# Mutating a helical minibinder against an EfeO-type cupredoxin-like protein

The target is an EfeO-type cupredoxin-like domain-containing protein from Rhodospirillales, possibly just one domain of it.

Target sequence: MRRLFLGGLAATLLLAFAPPSRGAEAPTVTVAIDNFTFEPAVLHVAPGTTVVWVNHDDIPHSVVLGAIGVHSRTLDTDGRFEHRFDKAGTFGYICGLHPHMKGQVVVEP

The binder is an 80-residue helical minibinder.

Starting binder sequence: SFEELEKKFGEFIDNFIEFSKEDLETIVKSYEYIIKNPDKEIYRKFLKDYIEYLEWLKKRYKGFSKKFENLIEKLKKILQ

The site on the target includes strand residues Gly92 to Ile94 and Lys102 to Gln104, the loop from Gly96 to His100, and helical Gly66 and Ala67. Further loops contribute Phe36, Ile59, Val64, His71 and Thr74.

Every structure and outcome here is a computer prediction, not a laboratory measurement. Each round mutates the binder and compares it with the working design, the best one so far.

## Round 1: Phe9→Leu and Phe46→Gly

Q: Can Phe9→Leu with Phe46→Gly be regarded as beneficial for engaging the target?

A: No, the pair is predicted to be highly detrimental, and no reliable pose emerges. In the starting binder, Phe9 in helix 1 rests on the target's Ile94, His98 and Pro99, while Phe46 in helix 3 meets target His100. Both rings are lost, and glycine tends to destabilize helices, but the effects cannot be separated.

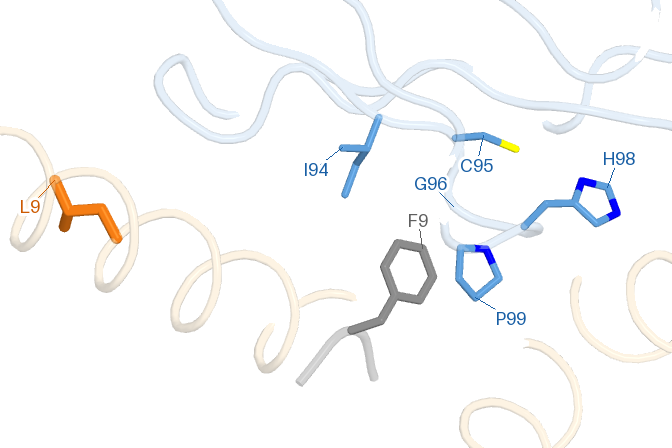
Phe9→Leu laid onto the earlier pose near target Ile94, His98 and Pro99, with the old side chain gray, the new one orange and target residues blue. In every panel, a dashed line is a polar contact in that particular model; the discussion ignores those that don't recur across predictions.

## Round 2: Tyr33→Glu

Q: Is predicted binding enhanced by the Tyr33→Glu variant?

A: No, it is essentially unaltered, and the mutation is not kept. Either side chain at this helix 2 position lies against target Ile59, suggesting that glutamate's carbon stem can stand in for the ring.

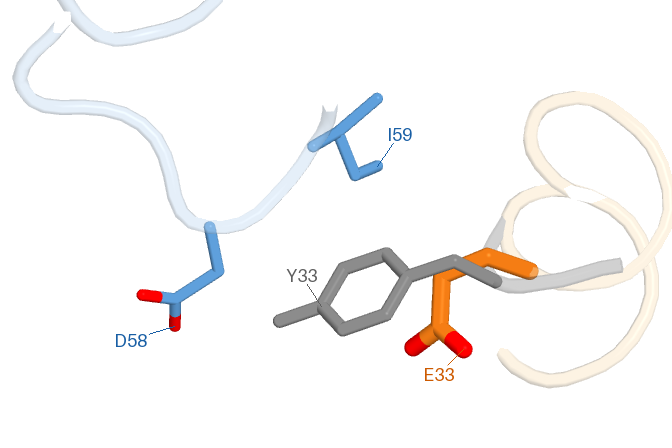
Tyr33→Glu beside target Asp58 and Ile59.

## Round 3: Phe19→Asp

Q: What does Phe19→Asp do to modelled binding?

A: It strengthens it, and this becomes the working design. Phe19 in helix 1 only grazes target Gly96, and aspartate makes no lasting contact, but the binder repositions. Its Phe16 gains target Ser62, Gly96 and Leu97 while leaving Gly66. Binder Ile13 loses target Ile94, and binder Ile17 loses target Val64. Removing the bulky ring may allow a better fit.

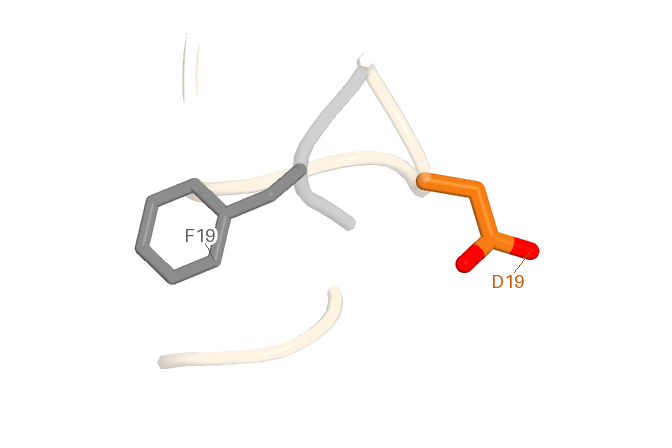
Phe19→Asp, with the old binder laid onto the new pose and no target residue close enough to draw.

## Round 4: Asn15→Asp, Ile42→Glu and Tyr61→Lys

Q: What is the expected affinity change with Asn15→Asp, Ile42→Glu and Tyr61→Lys?

A: A large decrease, with no dependable pose. Beforehand, binder Ile42 in helix 3 sits against target Asn35, binder Asn15 skims target His71, and the binder's loop residue Tyr61 has no steady partner. Charging Ile42 may spoil its packing, although any of the three could be responsible.

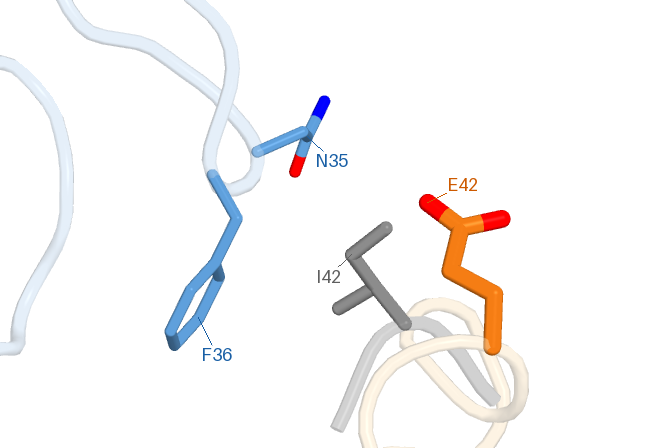
Ile42→Glu laid onto the earlier pose near target Asn35 and Phe36.

## Round 5: Tyr31→Trp and Tyr53→Phe

Q: True or false: Tyr31→Trp with Tyr53→Phe would cost the binder some predicted binding.

A: True, much is lost, and the pose becomes uncertain. Binder Tyr31 in helix 2 hydrogen-bonds to the backbone of target Leu97, and Tyr53 in helix 3 to that of target Gly96. Neither replacement has a hydroxyl, so the pair probably gives up two anchors on one loop.

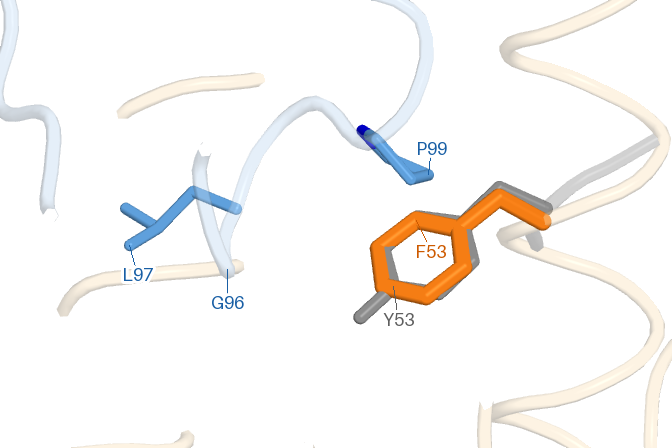
Tyr53→Phe beside target Gly96, Leu97 and Pro99.

## Round 6: Phe16→Tyr and Tyr50→His

Q: Can Phe16→Tyr with Tyr50→His be regarded as beneficial?

A: No, the prediction is strongly detrimental. Binder Phe16 touches target Ser62, Val64, His71, Gly96 and Leu97, whereas tyrosine keeps only Val64. Binder position 50 trades target His100 for Phe36. The pose moves, binder Thr26 leaves target Thr74, and the backbone hydrogen bonds from binder Tyr31 and Tyr53 disappear. Either mutation might cause the displacement.

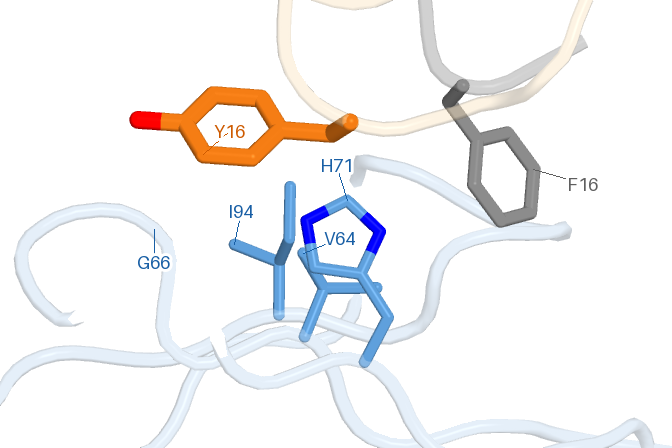
Phe16→Tyr near target Val64, Gly66, His71 and Ile94, with the old binder laid onto the new pose.

## Round 7: Glu18→Ser

Q: Does the Glu18→Ser variant enhance computed binding?

A: No, it is about the same, so Glu18 stays. This helix 1 residue only brushes target His71, and serine has no persistent contact, so there seems little to lose. Binder Ile13 regains target Ile94 without evident benefit.

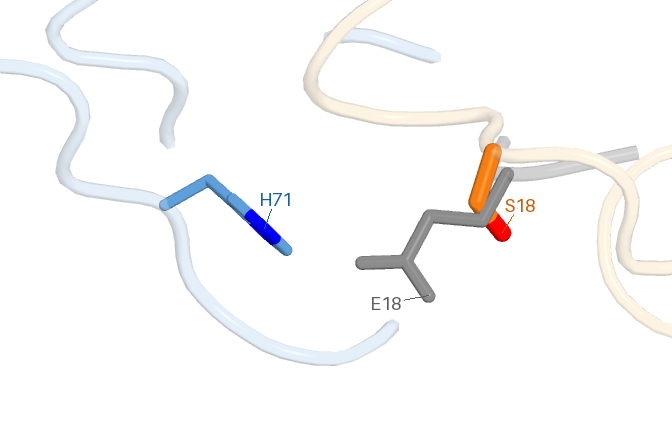
Glu18→Ser near target His71.

## Round 8: Tyr31→Phe

Q: What is Tyr31→Phe predicted to do to binding?

A: It weakens it. Binder Tyr31 hydrogen-bonds to the backbone of target Leu97 and packs against His98, while phenylalanine scarcely reaches either. Only the hydroxyl is removed, which suggests that its bond also holds the ring in place.

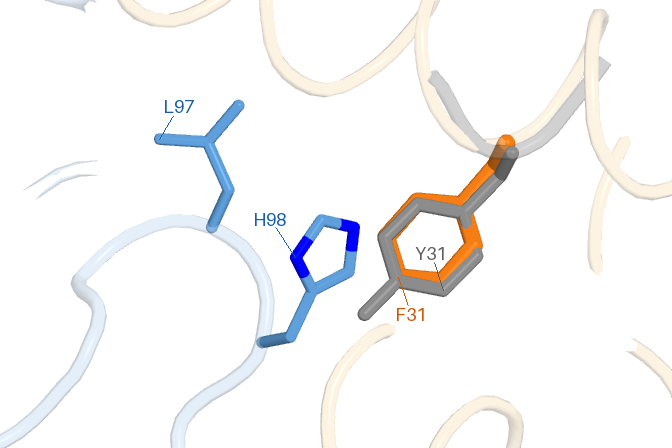
Tyr31→Phe beside target Leu97 and His98.

## Round 9: Lys8→Leu, Ser30→Phe and Tyr53→Leu

Q: What affinity change is expected from Lys8→Leu, Ser30→Phe and Tyr53→Leu?

A: A steep decrease, with no trustworthy pose. Binder Lys8 has no regular contact, but Ser30 in helix 2 hydrogen-bonds to target His98, and binder Tyr53 bonds to the target's Gly96 backbone while covering Leu97 and Pro99. The replacements can make neither bond, and phenylalanine may crowd the site. Their individual shares are unknown.

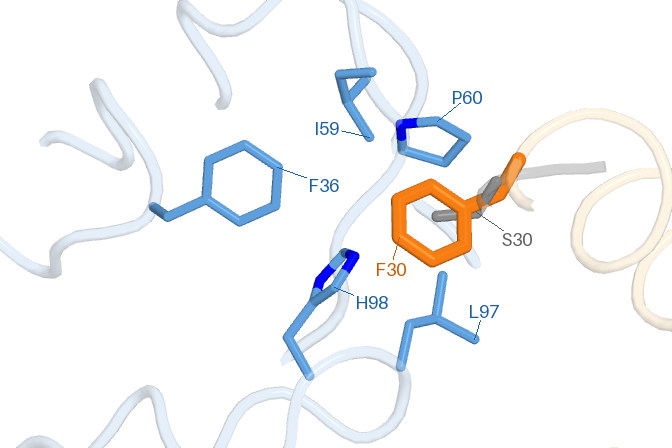
Ser30→Phe among target Phe36, Ile59, Pro60, Leu97 and His98.

## Round 10: Phe9→Leu, Ile42→Leu and Tyr50→Phe

Q: True or false: Phe9→Leu, Ile42→Leu and Tyr50→Phe would together reduce modelled binding.

A: True, and severely; no convincing pose remains. In the working design, Phe9 meets target Ile94 and Pro99, Ile42 meets target Asn35, and Tyr50 meets target His100. The substitutions look conservative, and these contacts do not reveal which matters.

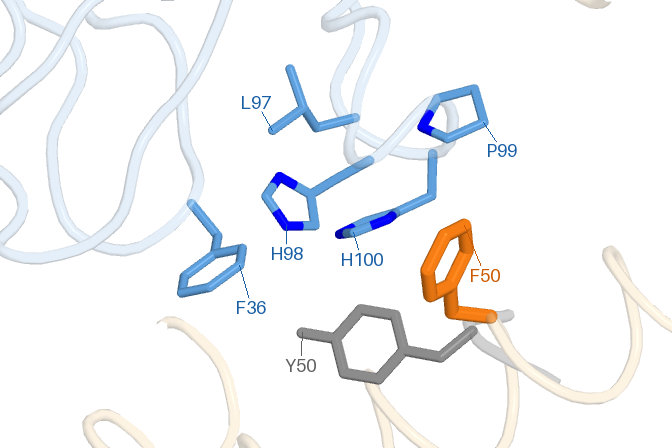
Tyr50→Phe laid onto the earlier pose near target Phe36, His98, Pro99 and His100.

## Round 11: Phe9→Ile and Phe12→Tyr

Q: Can Phe9→Ile with Phe12→Tyr be regarded as beneficial?

A: Yes, it is predicted to be highly beneficial, and both mutations enter the working design. Binder Ile9 preserves the packing on target Ile94 and Pro99, and Tyr12 extends the old contact with target Gly66 to Ala67. Binder Phe2 also gains target Val42, Lys102 and Gly103. Helix 1 may settle more closely onto the strands, though neither mutation can be credited alone.

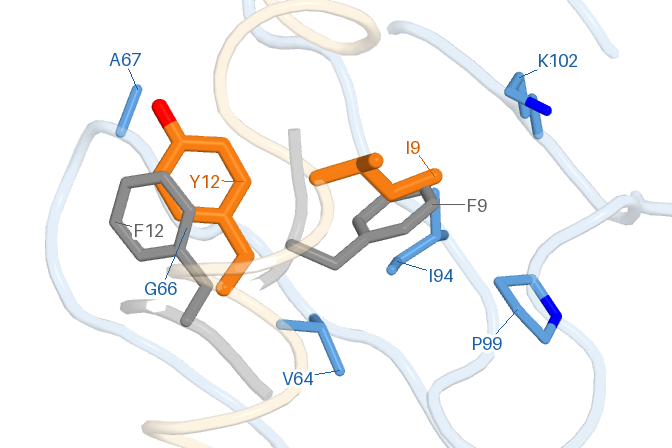
Phe12→Tyr and Phe9→Ile near target Gly66, Ala67, Ile94 and Pro99.

## Round 12: Glu18→Tyr and Asp23→Glu

Q: Is predicted binding enhanced by Glu18→Tyr with Asp23→Glu?

A: No, it is greatly diminished. Binder position 18 has no stable contact either way, while position 23 in helix 2 loses its hydrogen bond to target Thr74. Binder Tyr12 picks up target Val64, Gly69 and a hydrogen bond to His71, but binder Phe2 leaves target Val42, Gly103 and Gln104. Helix 1 may be seated less well.

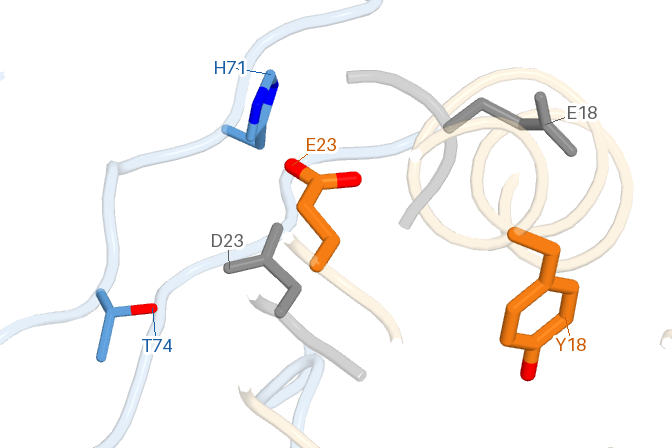
Asp23→Glu and Glu18→Tyr near target His71 and Thr74.

## Round 13: Glu3→Lys, Ile9→Leu and Tyr12→Glu

Q: What do Glu3→Lys, Ile9→Leu and Tyr12→Glu do to computed binding?

A: They weaken it. Binder position 3 stays clear of the target. Leu9 keeps target Ile94 but loses Pro99, and Glu12 keeps target Gly66 but loses Ala67. Binder Phe2 also gives up its round 11 gains. Leucine's different branching and glutamate's charge may each suit this nonpolar surface poorly.

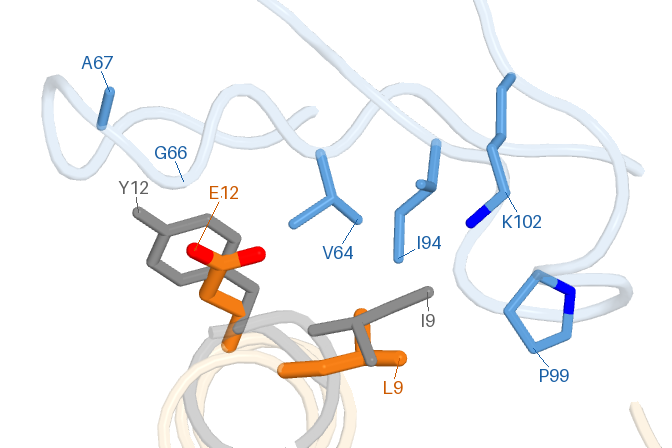
Tyr12→Glu and Ile9→Leu near target Gly66, Ala67, Ile94 and Pro99.

## Round 14: Ile27→Lys, Ile34→Thr and Asp49→Glu

Q: What is the expected affinity change with Ile27→Lys, Ile34→Thr and Asp49→Glu?

A: A major decrease, and the complex cannot be placed with confidence. In the working design's helix 2, Ile27 covers target Leu97, and Ile34 covers target Phe36 and Ile59. Binder Asp49 adjoins target His100. Making two hydrophobic contacts more polar is a plausible cause, but none is tested alone.

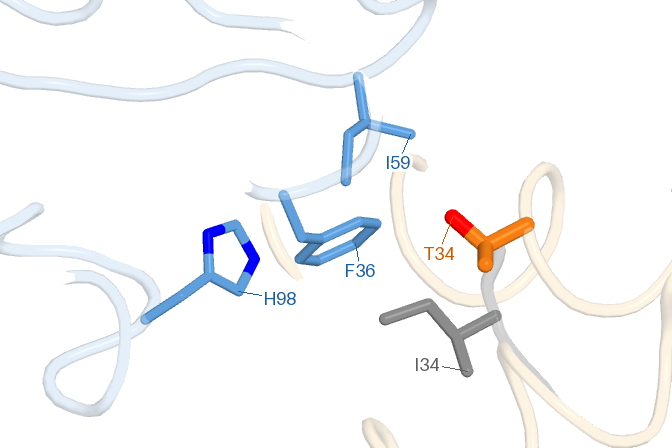
Ile34→Thr beside target Phe36, Ile59 and His98.

## Round 15: Lys8→Tyr

Q: True or false: Lys8→Tyr would cost the binder some predicted binding.

A: True, a great deal. Binder Lys8 makes no steady contact, whereas tyrosine reaches target Ile94. Meanwhile binder Phe2 loses target Val42, Lys102 and Gly103. The new ring may lever the start of helix 1 away, so an added contact need not help.

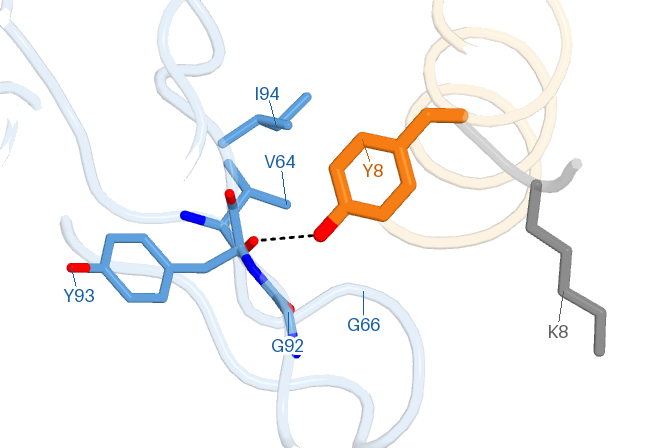
Lys8→Tyr near target Val64, Gly66, Tyr93 and Ile94.

## Round 16: Asp23→Glu

Q: Can Asp23→Glu by itself be regarded as beneficial?

A: No, it is predicted to be inconsequential and is not adopted here. Both binder carboxylates hydrogen-bond to target Thr74. The round 12 loss therefore probably comes from Glu18→Tyr or from the combination.

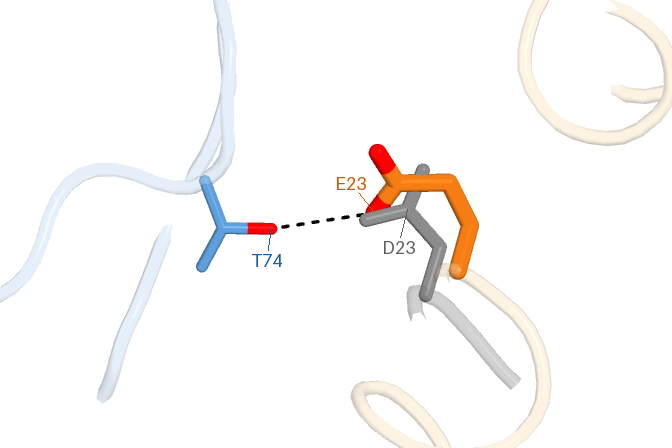
Asp23→Glu beside target Thr74.

## Round 17: Glu6→Leu, Phe16→Tyr and Tyr31→Phe

Q: Is modelled binding enhanced by Glu6→Leu, Phe16→Tyr and Tyr31→Phe?

A: No, it is sharply diminished, with no credible pose. Leucine cannot form binder Glu6's salt bridge to target Lys102, and tyrosine adds a hydroxyl where binder Phe16 packs among target Val64, His71 and Leu97. Tyr31→Phe, unfavorable alone in round 8, again removes the group that bonds to the target's Leu97 backbone. All three may contribute.

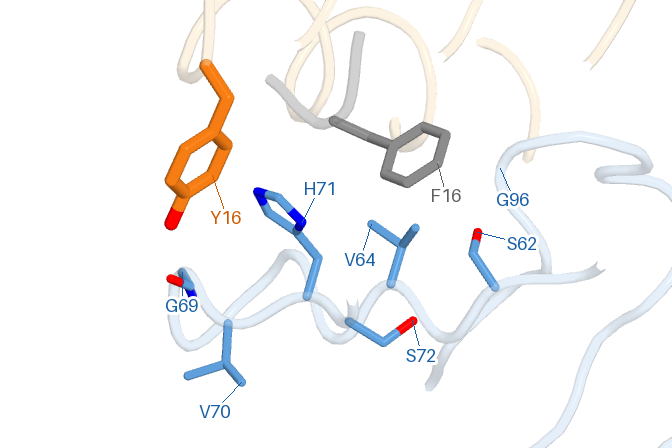
Phe16→Tyr laid onto the earlier pose near target Ser62, Val64, His71 and Gly96.

## Round 18: Leu5→Phe, Phe16→Leu and Asp23→Glu

Q: What do Leu5→Phe, Phe16→Leu and Asp23→Glu do to predicted binding?

A: They strengthen it, and all three join the working design. Binder Phe5 in helix 1 lies over target Gly92, Tyr93 and Ile94 as leucine does, though without touching Lys102. Binder Leu16 retains only target His71, and Glu23 trades the hydrogen bond to target Thr74 for glancing contacts.

Elsewhere, binder Phe2 exchanges target Val42 and Gly103 for Gly92, binder Ile9 reaches target Lys102, and binder Glu6 loses its salt bridge. With so much given up, the contacts do not readily explain the gain.

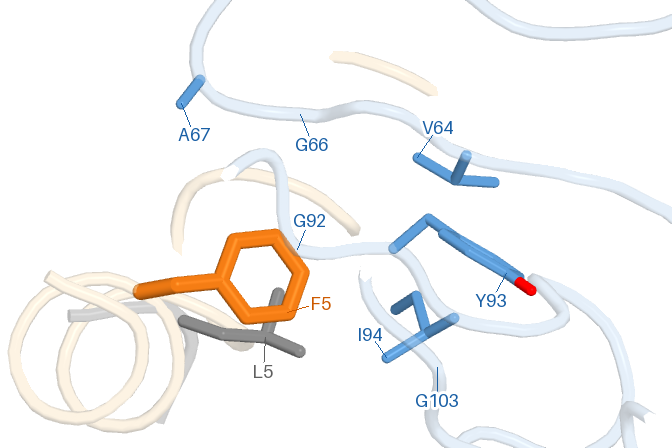
Leu5→Phe near target Gly92, Tyr93, Ile94 and Gly103.

## Round 19: Phe5→Leu

Q: What is the expected affinity change for the Phe5→Leu variant?

A: A large decrease, so Phe5 stays. Leucine keeps target Ile94 but exchanges Gly92 and Tyr93 for Pro99 as the pose shifts. Binder Phe2 loses target Gly92, Lys102 and Gln104, and new contacts from binder Ile9, Tyr12 and Ser30 do not compensate. In this background, the flat ring appears to hold helix 1 over the surface that the target's glycine leaves open.

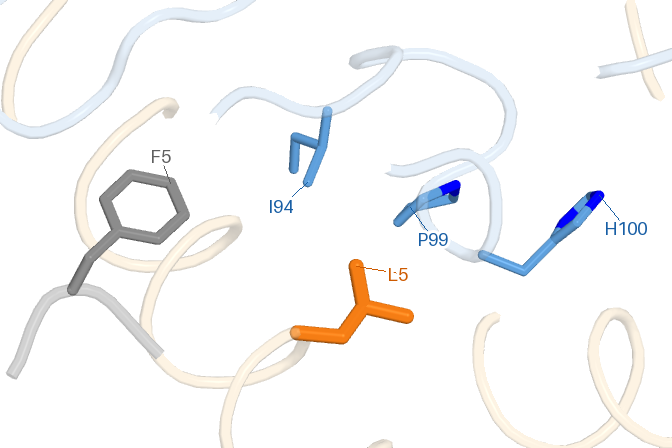
Phe5→Leu near target Ile94, Pro99 and His100, with the old binder laid onto the new pose.

## The final design

The round 18 design is the best overall, with a confidently modelled interface and far better predicted binding than the start. It carries Leu5→Phe, Phe9→Ile, Phe12→Tyr, Phe16→Leu, Phe19→Asp and Asp23→Glu.

Final binder sequence: SFEEFEKKIGEYIDNLIEDSKEELETIVKSYEYIIKNPDKEIYRKFLKDYIEYLEWLKKRYKGFSKKFENLIEKLKKILQ

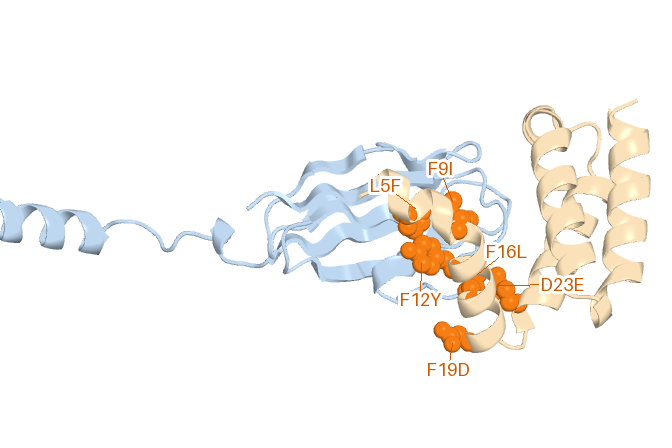
The final complex, with the target pale blue, the binder pale orange and side chains that differ from the start as orange spheres.

## What this target wants from a binder

The predictions favor nonpolar packing from helix 1 onto the target's strands around Gly92, Ile94 and Lys102, using aromatic rings at binder positions 2 and 5 and isoleucine at 9 and 13. Tyr12 covers target Gly66 and Ala67, although its benefit is seen only together with Ile9. Aspartate is preferred to phenylalanine at binder position 19.

At the target's Gly96 to His100 loop, the predictions favor tyrosines that both pack and hydrogen-bond to the backbone. The evidence is direct for binder Tyr31 and comes from combined mutations for Tyr53. Binder Ile27 covers target Leu97, while Ile34, Ile42, Tyr43, Phe46 and Tyr50 supply hydrophobic surface around target Phe36 and Ile59. The binder tolerates glutamate at 23 or 33 and serine at 18.

The predictions argue against tyrosine at binder position 8, phenylalanine at 31, and leucine at 5 in the final design. Leucine at 9, tyrosine at 16 or 18, and polar replacements for the interface isoleucines also look best avoided, though they are seen only in combinations.